Client: The target is a GGDEF domain-containing protein: MPIREELEEEDRRVRQLRIAVHLALSVIGQTNMSLPQAQEMVAATRSMALRLFPGKELAFDLIYLPRFRRLLAERFDDSRPILSG

The starting minibinder has 68 residues: MSFAEWMEEPAPPEQLESLRRIGAEFLRRLDRELEAGGFSEAERAEVVDDIRPFFERRIERREEAAAQ

Structure prediction before any mutation:
Amino acid sequence: MPIREELEEEDRRVRQLRIAVHLALSVIGQTNMSLPQAQEMVAATRSMALRLFPGKELAFDLIYLPRFRRLLAERFDDSRPILSG
Amino acid sequence: MSFAEWMEEPAPPEQLESLRRIGAEFLRRLDRELEAGGFSEAERAEVVDDIRPFFERRIERREEAAAQ
């Protein structure tokens, strides 16, 4: 089994994912869209990540999801009232 | 309203049209960014094709809900 080819393929997929995530963050941060539309973009990006890295959903959720959640909170009124104080 | 309830609110029709446009522009820009990153056309198509059906399926579900 050619380990070098496997590492090169994984590196390509990592770079593809990083590009997609950074673009998604940029688009959500700079494009006029609603919160549901931003959530759809996050879900689409996560879906792509899981196809590129099957079984690695925990890694995506630990590495990238917090950045998306923070951006969405900043853009879409994360200060909404907490009714149960 | 909880965050989970906010996540599940259906988009109004004009927001749905904007989602279609935003999705198309995102996919176009993604293809260009991947090309600048040195990926071949086949590699770029693999990534773009993974994402495109996700947008189309969400749009279809909301169009079906709006048609009721």

What is the site like?

Consultant: It is mostly helical. Binder helices 2 and 3 cover a nonpolar patch including target L23, M41, A44 and M48, bordered by charged target residues R12, E40 and R51. Every structure and effect on binding here comes from computation rather than experiment. Each candidate modifies, and is compared with, the best design so far, the incumbent.

Client: Binder I22 rests against target M33 and M41. What does I22→Q do?

Consultant: It is expected to hurt, and no reliable pose emerges. A polar amide probably suits those methionines poorly.

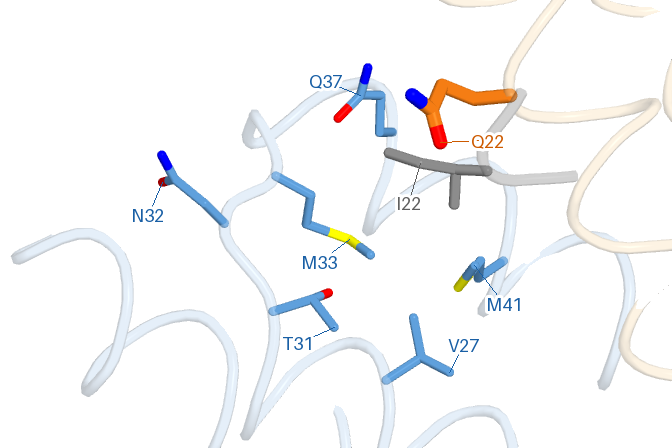
I22→Q near target M33 and M41, with the old side chain gray, the new one orange and target residues blue. Each close-up shows one of several predicted models, with close polar atoms joined by dashes; the text goes by what most predictions agree on, which may be fewer bonds.

Client: What about F26→I with R29→Y? Both original residues touch target L23, and F26 also meets target A24 and M41.

Consultant: Predicted affinity is lower, and the binder's placement is uncertain. Losing the ring may leave a gap, but either substitution could be responsible.

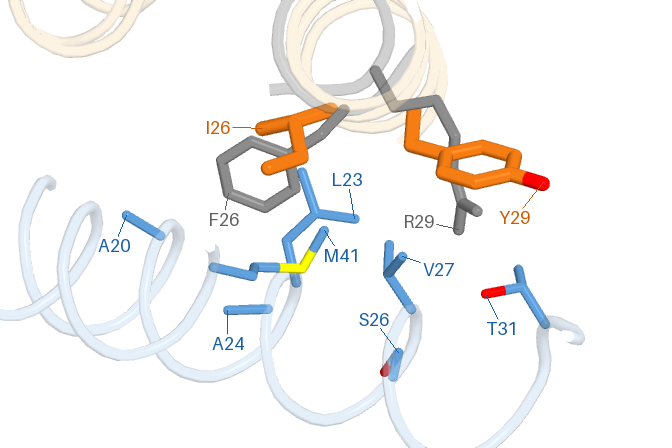
F26→I and R29→Y around target L23, A24 and M41.

Client: And G37→N with F39→L? G37 grazes target R15, while loop residue F39 lies against target R12, R15, Q16 and I19.

Consultant: The pair is predicted to be deleterious, with no dependable pose. Leucine may cover less surface, or the end of helix 2 may need glycine's flexibility.

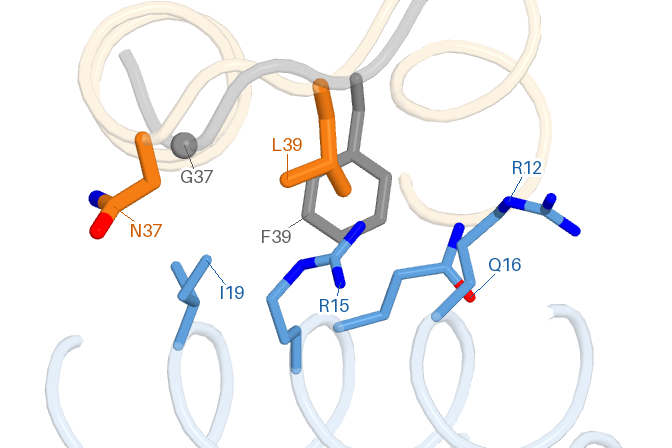
G37→N and F39→L beside target R12, R15, Q16 and I19.

Client: P53, in helix 3, has no consistent target contact. How does P53→E fare?

Consultant: It is expected to help and is carried forward. E53 only brushes target R51, so the gain may come from a steadier helix without proline, or from longer-range charge attraction.

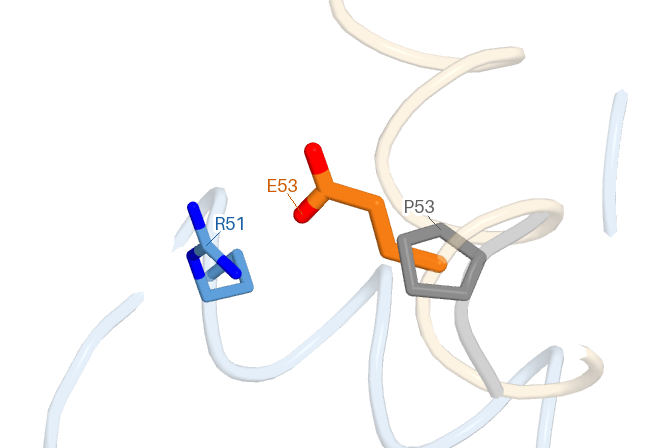
P53→E near target R51.

Client: D50 forms a salt bridge with target R51, and I51 touches target M48. What happens with D50→M and I51→M?

Consultant: Predicted affinity is much higher, making this the incumbent. M50 lies against target R51 and L52, M51 meets target A44 and M48, and E53 takes over the salt bridge. The flexible methionines plausibly extend nonpolar packing while the charge stays paired, though their contributions cannot be separated.

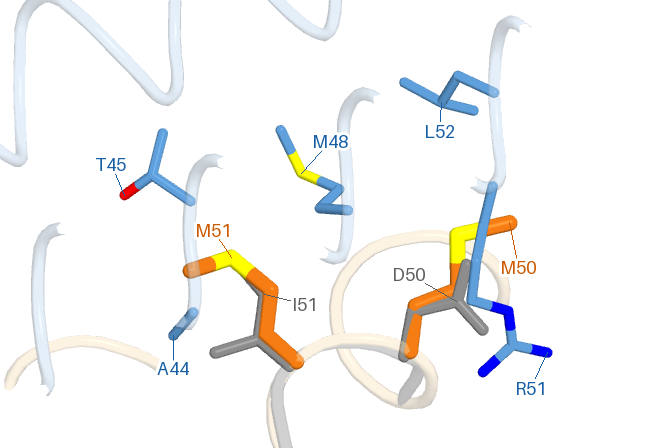
D50→M and I51→M among target A44, M48, R51 and L52.

Client: What does M50→K do at that contact with target R51 and L52?

Consultant: It is expected to hurt. Lysine still touches target R51 but loses target L52. Adjacent positive charges and reduced packing are the likely costs.

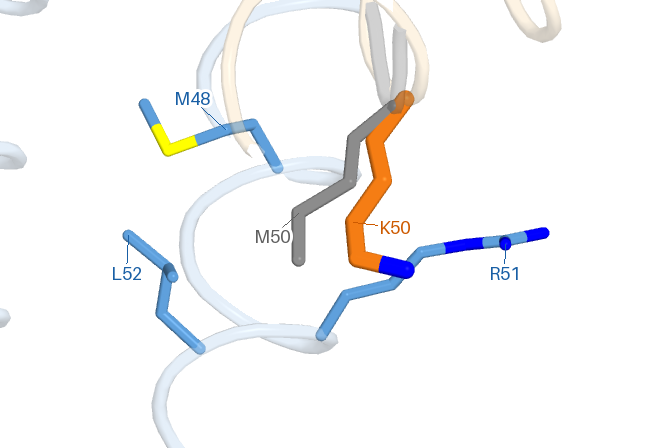
M50→K beside target M48, R51 and L52.

Client: Consider L30→D with R62→K. L30 sits on target A20 and L23, and R62 pairs with target E40.

Consultant: Predicted affinity is far lower, and no trustworthy pose results. Lysine preserves the charge, so I suspect the aspartate on a nonpolar surface, but this candidate does not isolate it.

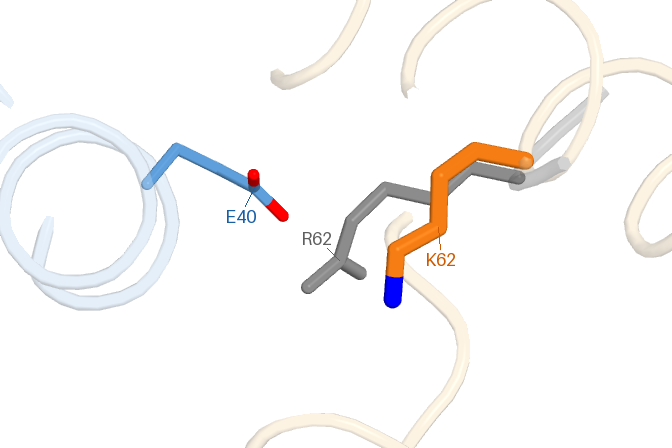
R62→K near target E40, with the variant overlaid on the incumbent's pose.

Client: In helix 1, W6 touches target Q39 and L72. What about W6→L?

Consultant: That is predicted to be neutral, so the incumbent stays. Leucine still reaches target L72 and makes a backbone hydrogen bond with target Q39, suggesting that a smaller nonpolar residue suffices.

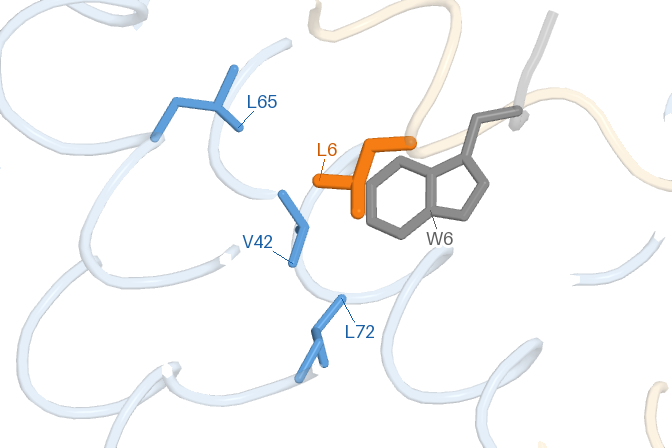
W6→L near target V42, L65 and L72, with the old binder overlaid on the new pose.

Client: And L30→R with E43→V? L30 covers target A20 and L23, while E43 has a salt bridge to target R12 and a backbone hydrogen bond with target Q16.

Consultant: Together they are predicted to be strongly deleterious, leaving the pose unresolved. Putting charge on the nonpolar patch and removing a salt bridge could both contribute.

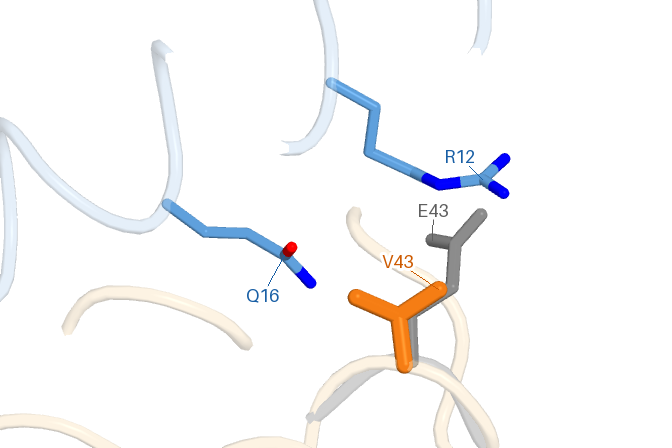
E43→V near target R12 and Q16, with the variant overlaid on the incumbent's pose.

Client: F3 contacts target V42, A43, R46 and L65. Suppose F3→W accompanies L30→I, over target A20 and L23?

Consultant: This is expected to hurt considerably. W3 keeps the same partners, whereas I30 loses target A20. Isoleucine's branching near the backbone may fit poorly, or tryptophan may be too bulky. The contacts hardly explain so large an effect.

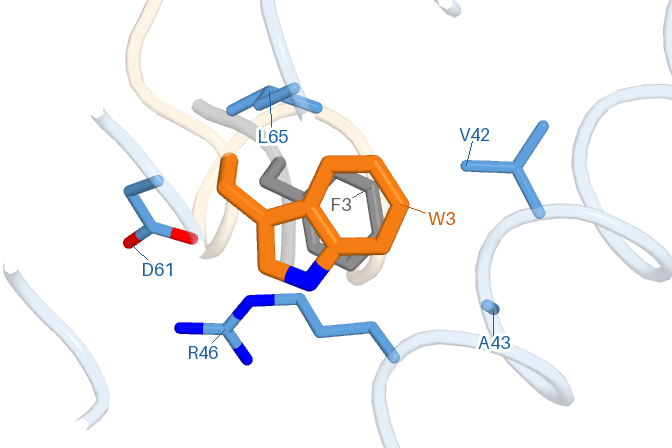
F3→W among target V42, A43, R46 and L65.

Client: What does R62→I do, replacing a salt bridge partner of target E40?

Consultant: Predicted affinity is about the same, and the substitution is not kept. Isoleucine only skims target E40, so that bridge seems dispensable.

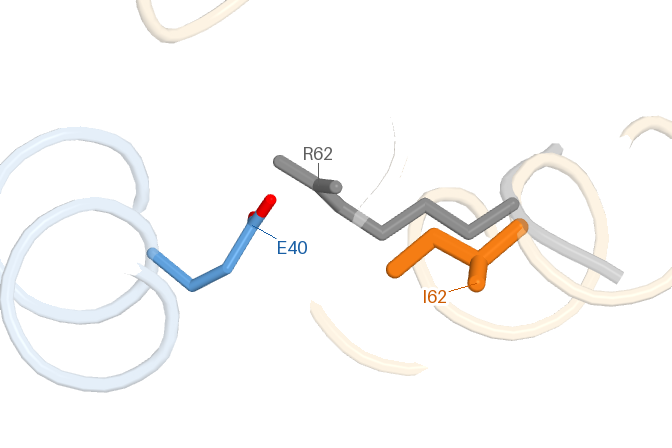
R62→I beside target E40.

Client: V47 nestles against target Q16 and M48. How about V47→N?

Consultant: It is predicted to be deleterious. Asparagine still touches target M48 and hydrogen-bonds to target Q16, but that may not repay the cost of taking its amide out of water.

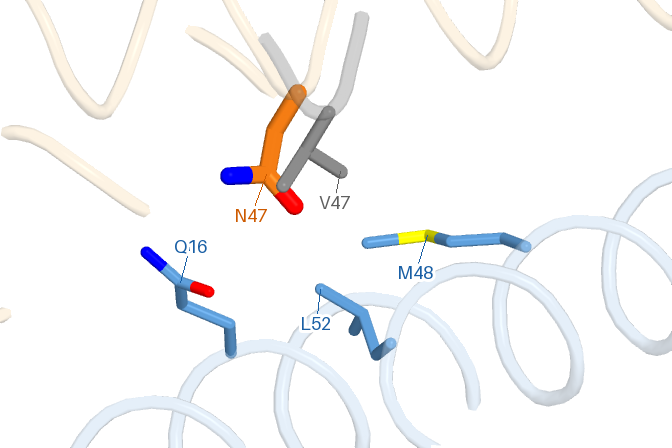
V47→N near target Q16 and M48.

Client: G23 has no regular partner, and F54 lies on target A43, A44 and S47. What follows from G23→N with F54→E?

Consultant: Predicted affinity is higher, and both join the incumbent. N23 lightly touches target M41. E54 retains target A44 and S47 and adds a salt bridge to target R51. That pairing may explain the gain, though replacing a helical glycine could also matter.

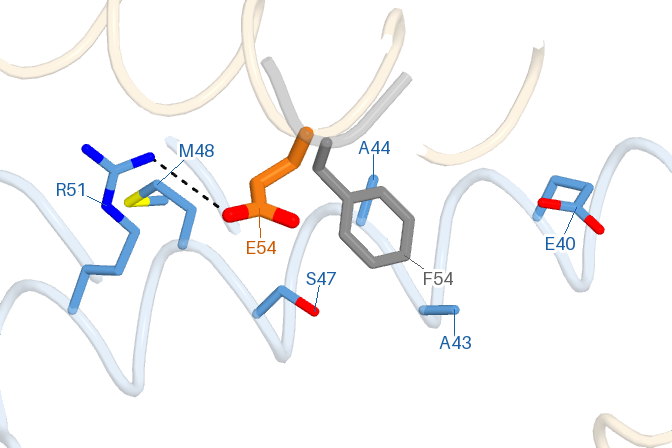
F54→E near target A44, S47 and R51.

Client: In this incumbent, R62 still pairs with target E40. What does R62→I do here?

Consultant: It is predicted to be beneficial and is retained. I62 now packs against target E40, while binder A11 gains a backbone hydrogen bond to that residue and contact with target P36. The substitution's value apparently depends on its surroundings.

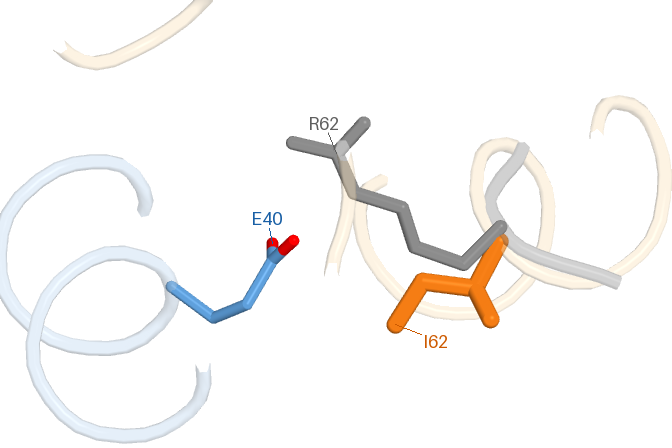
R62→I next to target E40.

Client: What about L34→S with I62→G? L34 leans on target Q16 and I19, and I62 on target E40.

Consultant: They are expected to hurt badly. Neither position holds a steady contact, and the binder shifts, probably because the small residues remove packing from two helices at once.

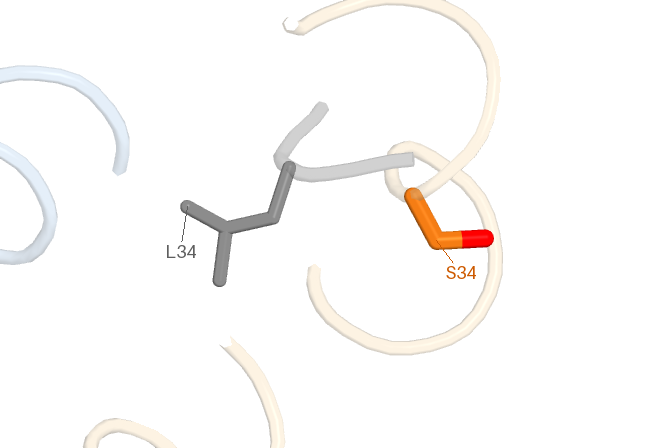
L34→S, with the old binder overlaid on the new pose and no target residue near enough to draw.

Client: And W6→E with L30→G? W6 now touches target V42, L65, R69 and L72, and L30 still covers target A20 and L23.

Consultant: Predicted affinity is lower. The pose moves, E6 has no lasting contact, and G30 scarcely reaches target L23. Lost nonpolar packing at either position could account for it.

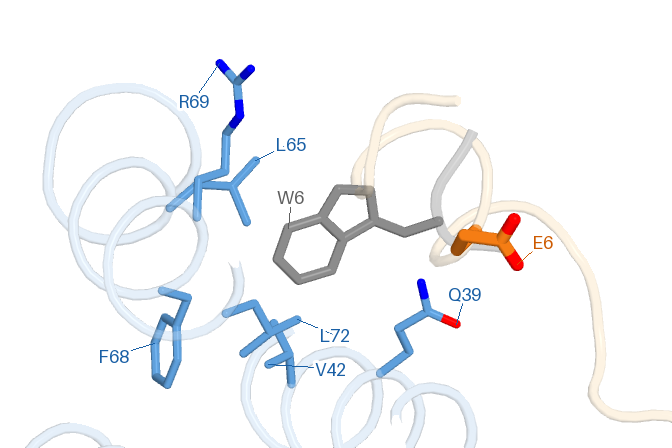
W6→E near target V42, L65, R69 and L72.

Client: Which design ranks best overall?

Consultant: The one carrying G23→N, D50→M, I51→M, P53→E, F54→E and R62→I, with predicted affinity far higher than at the start: MSFAEWMEEPAPPEQLESLRRINAEFLRRLDRELEAGGFSEAERAEVVDMMREEFERRIERIEEAAAQ

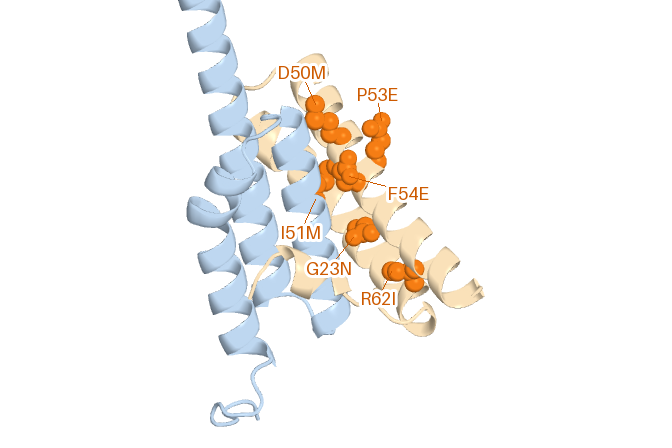
The final complex, with the target pale blue, the binder pale orange and side chains differing from the start as orange spheres.

Client: So what does this target want from a binder?

Consultant: The predictions favor broad nonpolar coverage: binder I22, F26, L30 and L34 along helix 2, F39 in the loop, and V47, M50 and M51 along helix 3. Single substitutions support positions 22, 47 and 50, while the others rest on paired changes and modelled contacts. In helix 1, F3 and W6 add packing, with leucine tolerated at 6.

They also favor glutamates at binder 53 and 54 facing target R51 and, in the final setting, isoleucine at 62 against target E40, which keeps a salt bridge to binder R58. They argue against lysine beside target R51, polar or charged residues on the nonpolar patch, and shrinking the side chains that cover it.